Mutating an antibody against a BrnT family toxin

The target is a BrnT family toxin from unclassified Candidatus Omnitrophota: MNIHAFDWDEKNENHIAEHGVAIFEVEEAILFSRPFYERSREGRYVAYCVTEEGRYLFIVFVIKGSGRIRVISARDMTEKEKHYYKKRKGMK

The starting antibody Fv, with each chain numbered sequentially: VH: EVQLVQSGAEVKKPGESLKISCKGSGRTSTVIFIGWVRQMPGKGLEWMGYILLRHSSTRYSEKFKVQVTISADKSISTAYLQWSSLKASDTAMYYCARHSKVDDGPAVPNVWGQGTLVTVSS VL: DIVMTQTPLSLSVTPGQPASISCRSSQSVVDSGGPTVLHWYLQKPGQSPQLLIYEVSNRFSGVPDRFSGSGSGTDFTLKISRVEAEDVGVYYCMQRLRSSYTFGQGTKVEIK

Folding the sequences together gives this model.
Amino acid sequence: MNIHAFDWDEKNENHIAEHGVAIFEVEEAILFSRPFYERSREGRYVAYCVTEEGRYLFIVFVIKGSGRIRVISARDMTEKEKHYYKKRKGMK
Amino acid sequence: EVQLVQSGAEVKKPGESLKISCKGSGRTSTVIFIGWVRQMPGKGLEWMGYILLRHSSTRYSEKFKVQVTISADKSISTAYLQWSSLKASDTAMYYCARHSKVDDGPAVPNVWGQGTLVTVSS
Amino acid sequence: DIVMTQTPLSLSVTPGQPASISCRSSQSVVDSGGPTVLHWYLQKPGQSPQLLIYEVSNRFSGVPDRFSGSGSGTDFTLKISRVEAEDVGVYYCMQRLRSSYTFGQGTKVEIK
């Protein structure tokens, strides 16, 4: 999955801000890390990824085409999600 | 596809200010990350820092964070590199570079501008 | 800062012969989550840098297969199996761990 563009507006920016997540954290995590992606319901996807400061994020998004996505939500991973992510990445 | 076009060469005197530009263009891509690289005459490449255009978030190399200002105007997909008071030691070629993902890997600087030669002399 | 050290700094090669460039980092360049953020660039005379190899060993699109990258941990190598006239220029390794970017000093490759 080659993501290189993001659709942002006040609605999704404010929504991720409710979890204390900034736009630049999502963009850095998607672009600078190697996310683990899973398909979710109704054409949505989940990205498990890590920010440049080492924050573990759980990001829900839809594909808009041509490598462009719209972020639906973003929050910190739970402890169970971190363990799942690390296992999938072959980490300890 | 995406190209980076830099402003023209500059000849300046010590103590003068300068702002050079790097404009991204592309049919479908949003220019998100623009970084700056210095190459002094006869020397290697030095990373200076980058900016995320959406929020003007910057990350500087420690060496350059008090020497230059990186800024952006996202409405015209343009990043800037700025000096408030040039020194002769700022004489160099300055490149901008755009990060993009290659395959499913991390983003890497893979699209480069043509360079802007800055000459600072008395 | 992670220091990237290239050897040799200059290399003069007979056309058709192999070339090998070493890059050594002062600490590991393996990022959290697994990628090794070590890349190789070529700057041909009078040109901007261009990406050759990303993540140690992956050739960028359009790069001839005579170029190969290898290594792990702190020791990395770029090899050119048969040097051609168009391969002249300065080769740089570069790391990007946690947005800390450093280039090696560069290796100038010339044809004898």
């Amino acid at each position: 999955m080659n993501i290189h563009a993001f659709d942002w507006d006040e609605k999704n920016e404010n929504h991720i801000a409710e979890h204390g997540v900034a736009i630049f954290e999502v963009e850095e995590a998607i672009l600078f890390s190697r996310p683990f992606y899973e398909r979710s319901r109704e054409g949505r996807y989940v990205a498990y990824c890590v920010t440049e400061e080492g924050r573990y994020l759980f990001i829900v998004f839809v594909i808009k085409g041509s490598g462009r996505i719209r972020v639906i939500s973003a929050r910190d991973m739970t402890e169970k999600e971190k363990h799942y992510y690390k296992k999938r990445k072959g980490m300890k | 596809e995406v190209q980076l076009v830099q402003s023209g060469a500059e000849v300046k005197k010590p103590g003068e200010s300068l702002k050079i530009s790097c404009k991204g263009s592309g049919r479908t891509s949003t220019v998100i990350f623009i970084g700056w690289v210095r190459q002094m005459p006869g020397k290697g490449l030095e990373w200076m820092g980058y900016i995320l255009l959406r929020h003007s978030s910057t990350r500087y190399s420690e060496k350059f964070k008090v020497q230059v200002t990186i800024s952006a105007d996202k409405s015209i997909s343009t990043a800037y590199l700025q000096w408030s008071s040039l020194k002769a030691s700022d004489t160099a070629m300055y490149y901008c570079a755009r990060h993009s993902k290659v395959d499913d890997g991390p983003a890497v600087p893979n699209v480069w501008g043509q360079g802007t030669l800055v000459t600072v002399s008395s | 800062d992670i220091v990237m050290t290239q050897t040799p700094l200059s290399l003069s090669v007979t056309p058709g012969q192999p070339a090998s460039i070493s890059c050594r980092s002062s600490q590991s360049v393996v990022d959290s989550g697994g990628p090794t953020v070590l890349h190789w660039y070529l700057q041909k005379p009078g040109q901007s840098p261009q990406l050759l190899i990303y993540e140690v060993s992956n050739r960028f699109s359009g790069v001839p297969d005579r170029f190969s990258g290898s290594g792990s941990g702190t020791d990395f190598t770029l090899k050119i199996s048969r040097v051609e006239a168009e391969d002249v220029g300065v080769y740089y390794c570069m790391q990007r761990l946690r947005s800390s970017y450093t280039f090696g000093q560069g290796t100038k490759v010339e044809i004898k």

Every structure and outcome here is a computer prediction, and none has been measured in a binding experiment.

What happens when heavy-chain histidine 55 is changed to serine? Predicted affinity increases. In the second heavy-chain loop, His55 rests against target Ile23, whereas serine only grazes target Phe24. Heavy-chain Lys101 gains a hydrogen bond to the target backbone while the light chain loses hydrogen bonds there, so the contacts offer no clear explanation. This mutant becomes the parent, the design on which further mutations are made and judged.

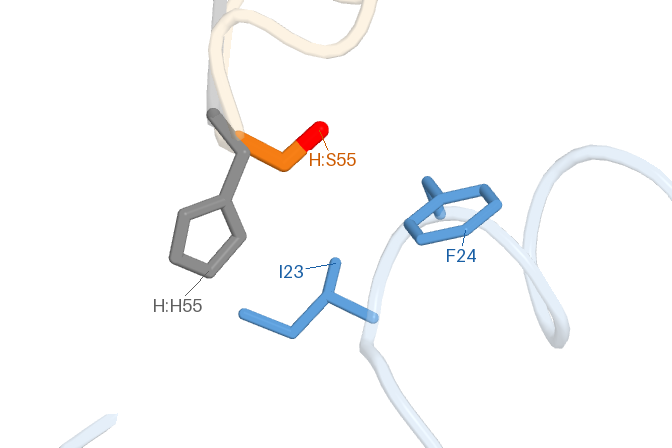
Heavy-chain histidine 55 to serine, with the old side chain gray, the new one orange, and target Ile23 and Phe24 blue. In every panel, a dashed line is a polar contact in that particular model; a bond that most other predictions lack is treated as absent in the text.

What about heavy-chain arginine 59 to proline, with light-chain serine 99 to aspartate and tyrosine 101 to methionine? Predicted affinity decreases sharply, and the antibody cannot be placed reliably. In the parent, Arg59 forms salt bridges with target Glu28 and Glu53, Ser99 hydrogen-bonds to target Glu52, and Tyr101 brushes target Phe32. Removing a positive charge and adding a negative one probably suits this acidic patch poorly.

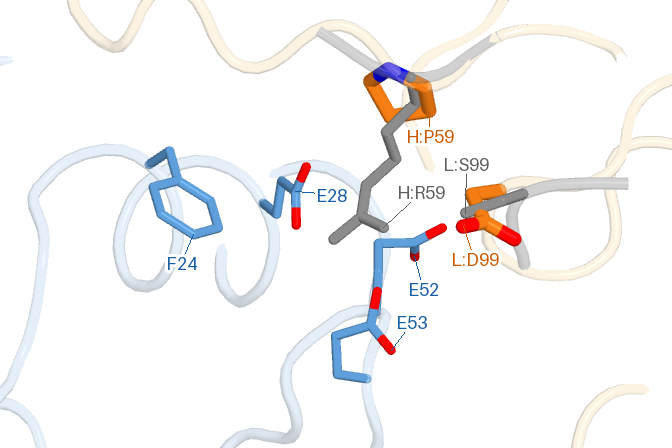
Heavy-chain arginine 59 to proline and light-chain serine 99 to aspartate, overlaid on the parent's pose near target Glu28, Glu52 and Glu53.

How do heavy-chain phenylalanine 33 to serine and leucine 52 to glutamate fare together? They decrease predicted affinity. Phe33, in the first loop, lies against target Glu28, Leu31 and Phe32, and serine keeps only a trace of that contact. Glu52 replaces leucine's packing on target Phe24 and Glu28 with a negative charge beside target Glu27. Either change could be costly.

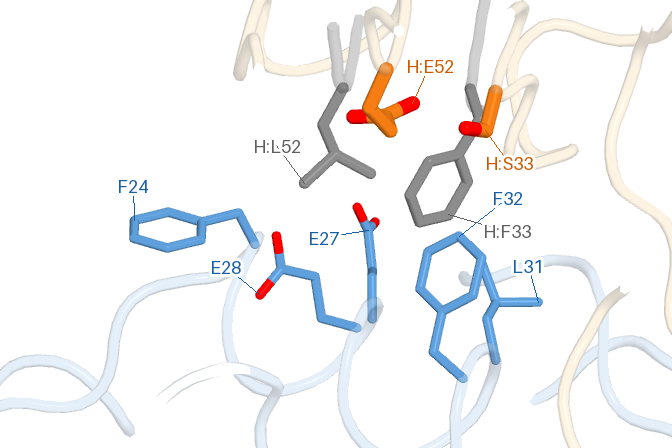
Heavy-chain phenylalanine 33 to serine and leucine 52 to glutamate, with target Phe24, Glu27, Glu28, Leu31 and Phe32.

What does a charge reversal, heavy-chain arginine 54 to aspartate, do? Predicted affinity decreases. Arginine packs against target Trp8 and Ile23 and pairs with Glu13. Aspartate instead reaches target Ala5, the Phe6 backbone and Arg68. Heavy-chain Ile32 and Leu52 lose packing, which may outweigh the new bonds in this parent.

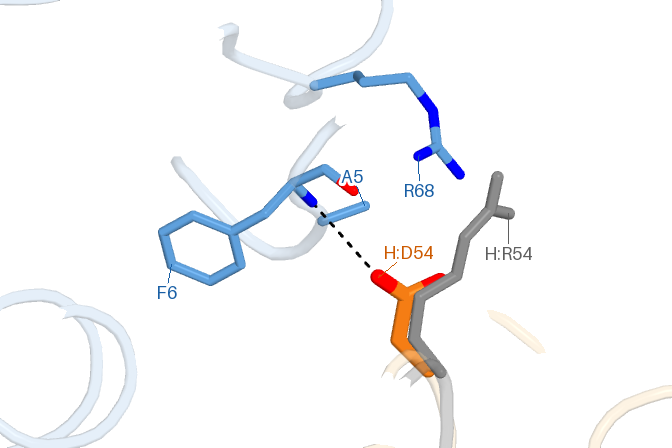
Heavy-chain arginine 54 to aspartate near target Ala5, Phe6 and Arg68, with the parent overlaid on the new pose.

What comes of heavy-chain tyrosine 50 to histidine, plus light-chain glycine 33 to leucine and arginine 96 to tyrosine? The result is a large decrease in predicted affinity, with no dependable complex. Gly33 has little target contact, but Tyr50 and Arg96 both press on target Phe32 while bonding to target Glu28 and Glu52, respectively. Their replacements may be unable to do both jobs.

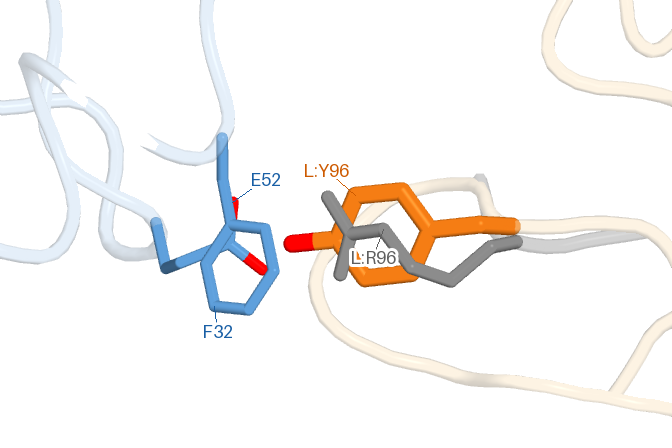
Light-chain arginine 96 to tyrosine, overlaid on the parent's pose beside target Phe32 and Glu52.

Does light-chain aspartate 31 to asparagine make a difference? It decreases predicted affinity. The mutation removes a charge from the first light-chain loop while preserving the side chain's shape. Both residues only skim target Phe32, so the contacts leave this result unexplained.

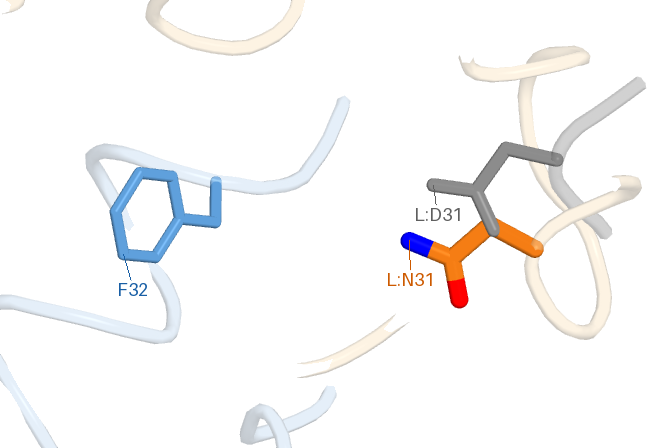
Light-chain aspartate 31 to asparagine beside target Phe32.

How does the light chain take glycine 33 to tyrosine with arginine 96 to glycine? Predicted affinity decreases steeply, and the binding position becomes uncertain. Glycine has no side chain to replace arginine's contacts with target Phe32 and Glu52, while tyrosine adds bulk near target Lys89 and Met91. Their effects cannot be separated here.

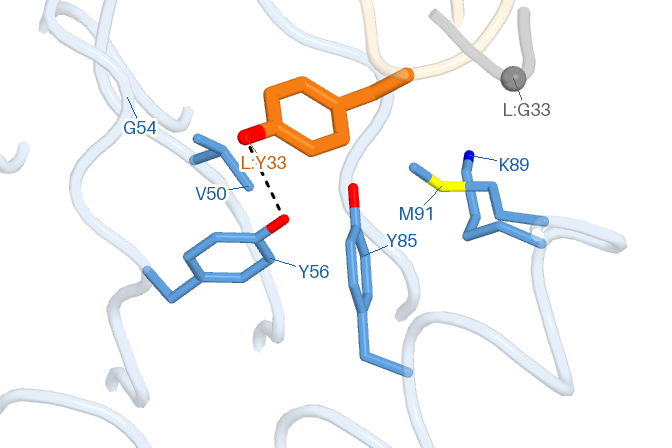
Light-chain glycine 33 to tyrosine among target Tyr56, Tyr85, Lys89 and Met91.

And light-chain glutamate 55 to aspartate, arginine 96 to valine and arginine 98 to leucine? Predicted affinity decreases greatly, again without a trustworthy pose. Arg98 makes little contact in the parent, but Glu55 pairs with target Arg34 and Arg96 with target Glu52. The shorter aspartate may strain the first salt bridge, and valine cannot form the second.

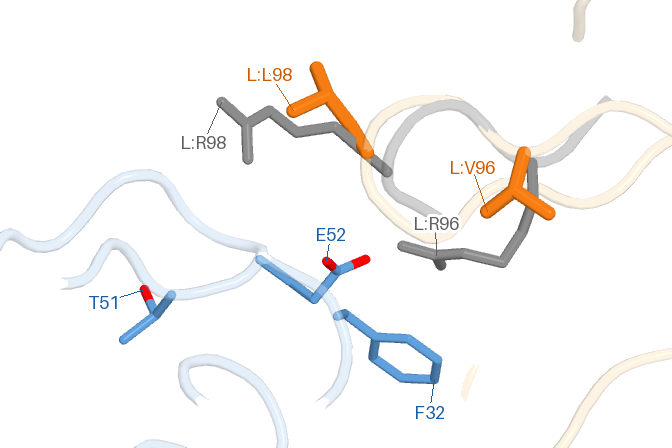
Light-chain arginine 96 to valine and arginine 98 to leucine, overlaid on the parent's pose near target Phe32, Thr51 and Glu52.

What follows from light-chain glycine 33 to asparagine and proline 35 to asparagine? Predicted affinity decreases markedly. Position 33 stays at the fringe of the interface, and Asn35 turns a faint contact with target Arg34 into a hydrogen bond. However, heavy-chain Phe33 loses its packing on target Leu31, as does heavy-chain Ala107 on target Phe32. Replacing glycine and proline may reshape the loop and disturb the wider fit.

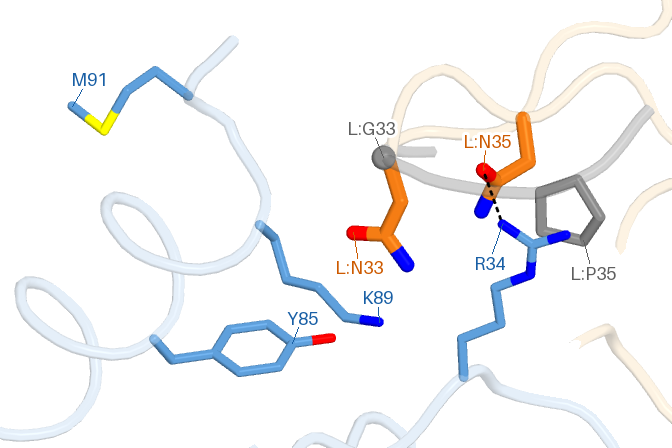
Light-chain glycine 33 and proline 35, each to asparagine, with target Arg34, Tyr85, Lys89 and Met91.

What is the effect of heavy-chain histidine 99 to isoleucine with light-chain serine 32 to histidine? This pair increases predicted affinity. Ile99, in the third heavy-chain loop, keeps the contact with target Phe32 and may offer that ring a better nonpolar partner. His32 lightly touches target Tyr56 as well as Met91, and heavy-chain Phe33, Tyr50 and Arg59 gain packing on target Phe24. Neither mutation can take sole credit, and both enter the new parent.

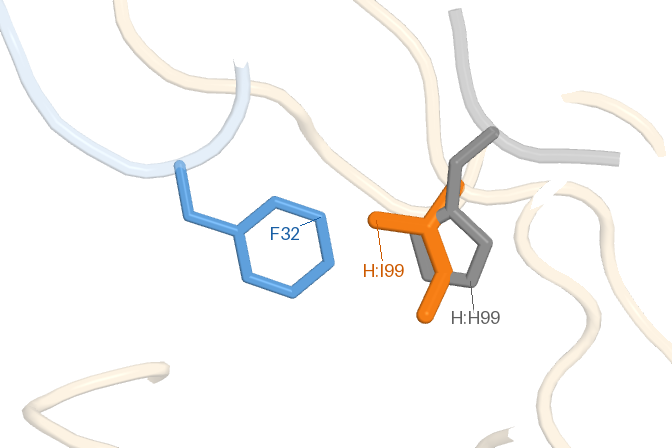
Heavy-chain histidine 99 to isoleucine beside target Phe32.

How does heavy-chain leucine 52 to lysine compare? Predicted affinity decreases sharply. Leucine lies against target Phe24 and Glu27, while lysine keeps the former contact and forms a salt bridge with the latter. Heavy-chain Phe33 and Tyr50 lose packing on this same helix, suggesting that the charge pair cannot make up for a looser fit.

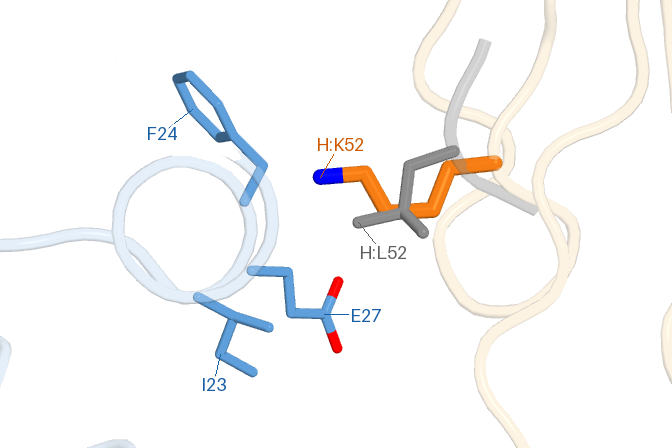
Heavy-chain leucine 52 to lysine near target Ile23, Phe24 and Glu27.

What about heavy-chain arginine 54 to glycine with light-chain tyrosine 101 to arginine? A large decrease in predicted affinity follows. In this parent, Arg54 covers target Trp8 and Ile23 and pairs with Glu27, whereas glycine makes no lasting contact. Arg101 gains a salt bridge to target Glu52, apparently too little to offset that loss and reduced packing on target Phe24.

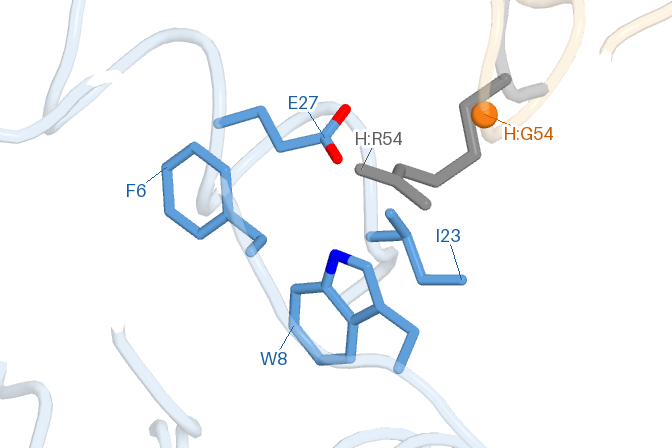
Heavy-chain arginine 54 to glycine with target Phe6, Trp8, Ile23 and Glu27.

What if the heavy chain carries arginine 54 to valine, isoleucine 99 to valine and proline 106 to isoleucine? Predicted affinity decreases steeply. Val54 retains only the contact with target Trp8, and Val99 no longer reaches target Phe32. Ile106 adds packing on that ring, but the two shortened side chains may give up more than it supplies.

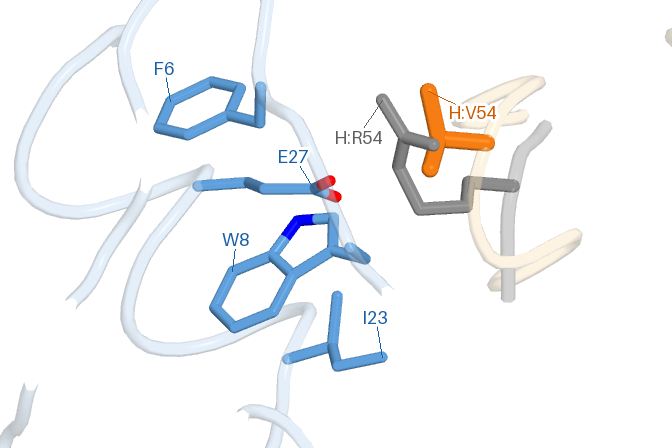
Heavy-chain arginine 54 to valine with target Phe6, Trp8, Ile23 and Glu27.

Which way does heavy-chain serine 55 to isoleucine go? It greatly decreases predicted affinity. Isoleucine settles against target Phe24, which serine only grazes, but heavy-chain Leu52 and Arg54 lose packing on target Glu27 and Ile23, respectively. Since serine also outperforms histidine, this position seems to prefer a small side chain.

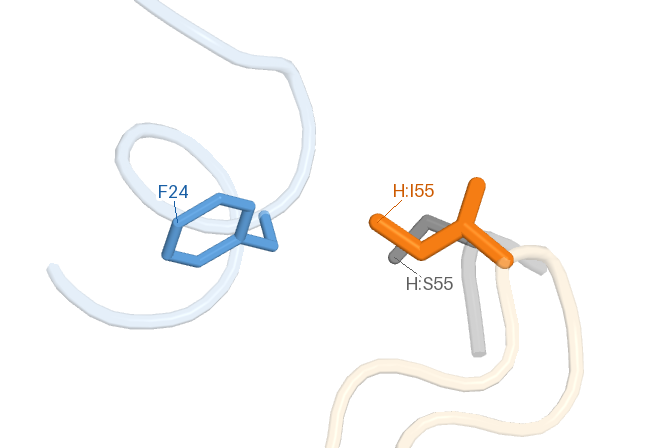
Heavy-chain serine 55 to isoleucine beside target Phe24.

What does heavy-chain proline 106 to glutamate bring? Predicted affinity decreases substantially. Both residues rest on target Ser33, yet heavy-chain Phe33, Tyr50 and Leu52 lose contacts along the target helix bearing Phe24 and Glu27. Proline's rigidity may help hold the third loop in a shape that seats the other loops.

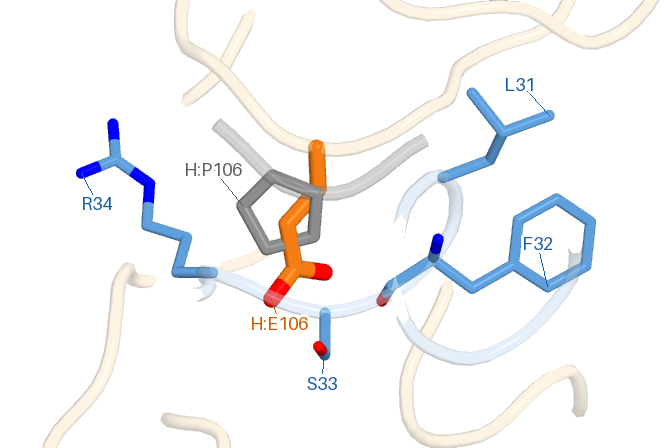
Heavy-chain proline 106 to glutamate near target Leu31, Phe32, Ser33 and Arg34.

How does heavy-chain phenylalanine 33 to histidine fare alongside light-chain arginine 96 to leucine and serine 99 to asparagine? Predicted affinity decreases sharply, and no convincing pose emerges. The parent's Phe33 spans target residues from Phe24 to Phe32, while Arg96 and Ser99 hold target Glu52. A more polar ring and a missing positive charge plausibly weaken both patches.

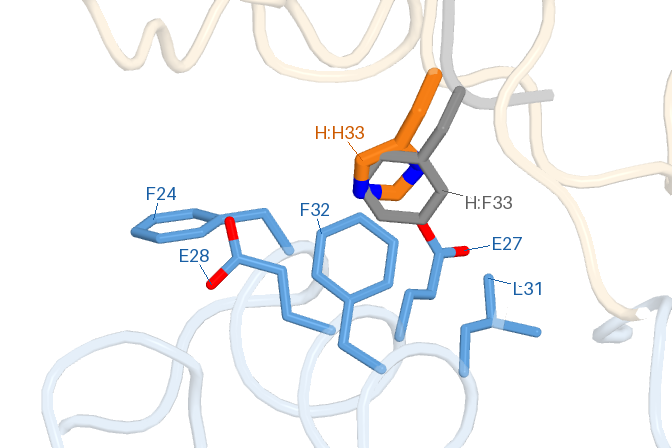
Heavy-chain phenylalanine 33 to histidine with target Phe24, Glu27, Glu28, Leu31 and Phe32.

And heavy-chain alanine 107 to tyrosine? Predicted affinity decreases. Tyrosine still touches target Leu31 and Phe32, but alanine's backbone-to-backbone hydrogen bond with Leu31 disappears, and heavy-chain Phe33 loses some packing. The larger side chain probably holds the two backbones apart.

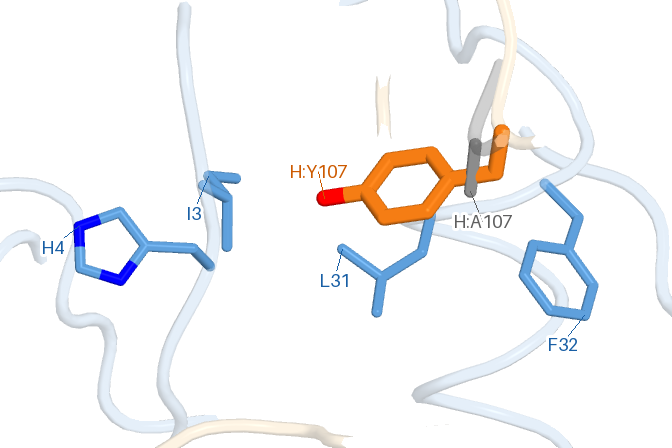
Heavy-chain alanine 107 to tyrosine among target Ile3, His4, Leu31 and Phe32.

What happens when heavy-chain arginine 54 to aspartate joins light-chain aspartate 31 to asparagine and proline 35 to aspartate? Predicted affinity increases, and all three are kept. Asp54 trades arginine's contacts with target Trp8, Ile23 and Glu27 for a hydrogen bond to the target's Phe6 backbone and a salt bridge with its Arg68. Asn31 removes a negative charge near target Glu52 and bonds to the backbone of target Phe32. Asp35 adds a salt bridge to target Arg34, where proline only packs, although heavy-chain Phe33 loses some contacts. The first two mutations each lower predicted affinity alone in an earlier parent, so the gain may depend on Asp35, the combination or the changed parent.

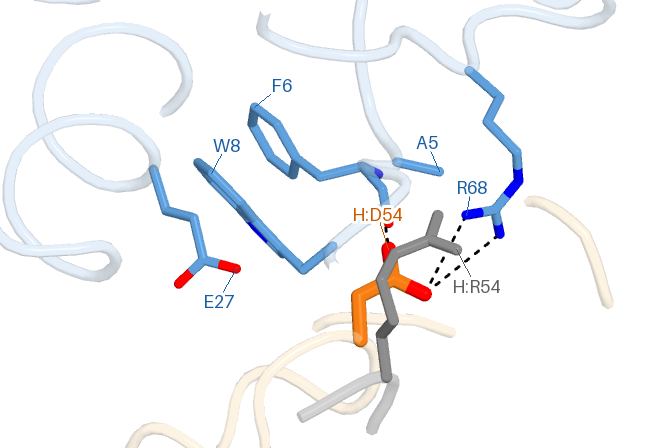
Heavy-chain arginine 54 to aspartate near target Phe6, Trp8, Glu27 and Arg68, with the parent overlaid on the new pose.

This mutant is the best of the series, with a confidently modelled interface and predicted affinity far above that of the start. It carries heavy-chain Asp54, Ser55 and Ile99 and light-chain Asn31, His32 and Asp35: VH: EVQLVQSGAEVKKPGESLKISCKGSGRTSTVIFIGWVRQMPGKGLEWMGYILLDSSSTRYSEKFKVQVTISADKSISTAYLQWSSLKASDTAMYYCARISKVDDGPAVPNVWGQGTLVTVSS VL: DIVMTQTPLSLSVTPGQPASISCRSSQSVVNHGGDTVLHWYLQKPGQSPQLLIYEVSNRFSGVPDRFSGSGSGTDFTLKISRVEAEDVGVYYCMQRLRSSYTFGQGTKVEIK

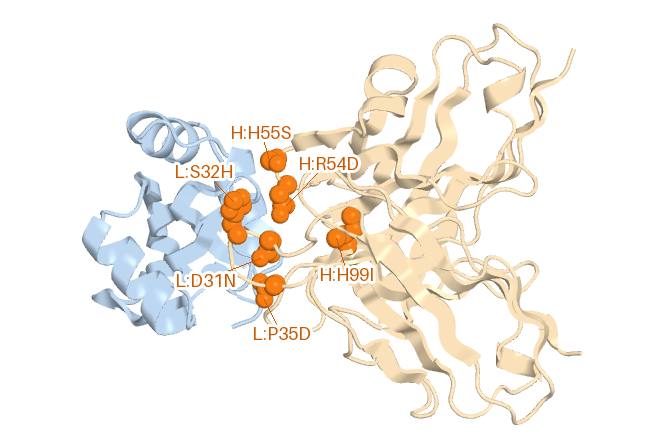
The final complex, with the target pale blue, the antibody pale orange and side chains that differ from the start as orange spheres.

The predictions favor a binder that encloses the target's hydrophobic Leu31 and Phe32. Aromatic heavy-chain Phe33 and Tyr50 supply packing, helped by compact Pro106 and Ala107, the latter also making a backbone hydrogen bond. Light-chain Arg96 both touches target Phe32 and pairs with target Glu52. Every mutant replacing it lacks a reliable pose, although none changes it alone.

Around that center, the favored design matches the target's charges. Heavy-chain Arg59 meets target Glu28, while heavy-chain Asp103 and Asp104 and light-chain Asp35 and Glu55 surround target Arg34. Heavy-chain Asp54 pairs with target Arg68, but is favored only in combination. Beside target Phe24 and Glu27, the heavy chain does best with leucine at 52 and a small serine at 55.

The predictions argue against bulk at heavy-chain 55 or 107 and against the charged replacements tried at heavy-chain 52 and 106. They also caution against judging a mutation by one new salt bridge or hydrogen bond, since several mutants gain one while losing both packing elsewhere and predicted affinity.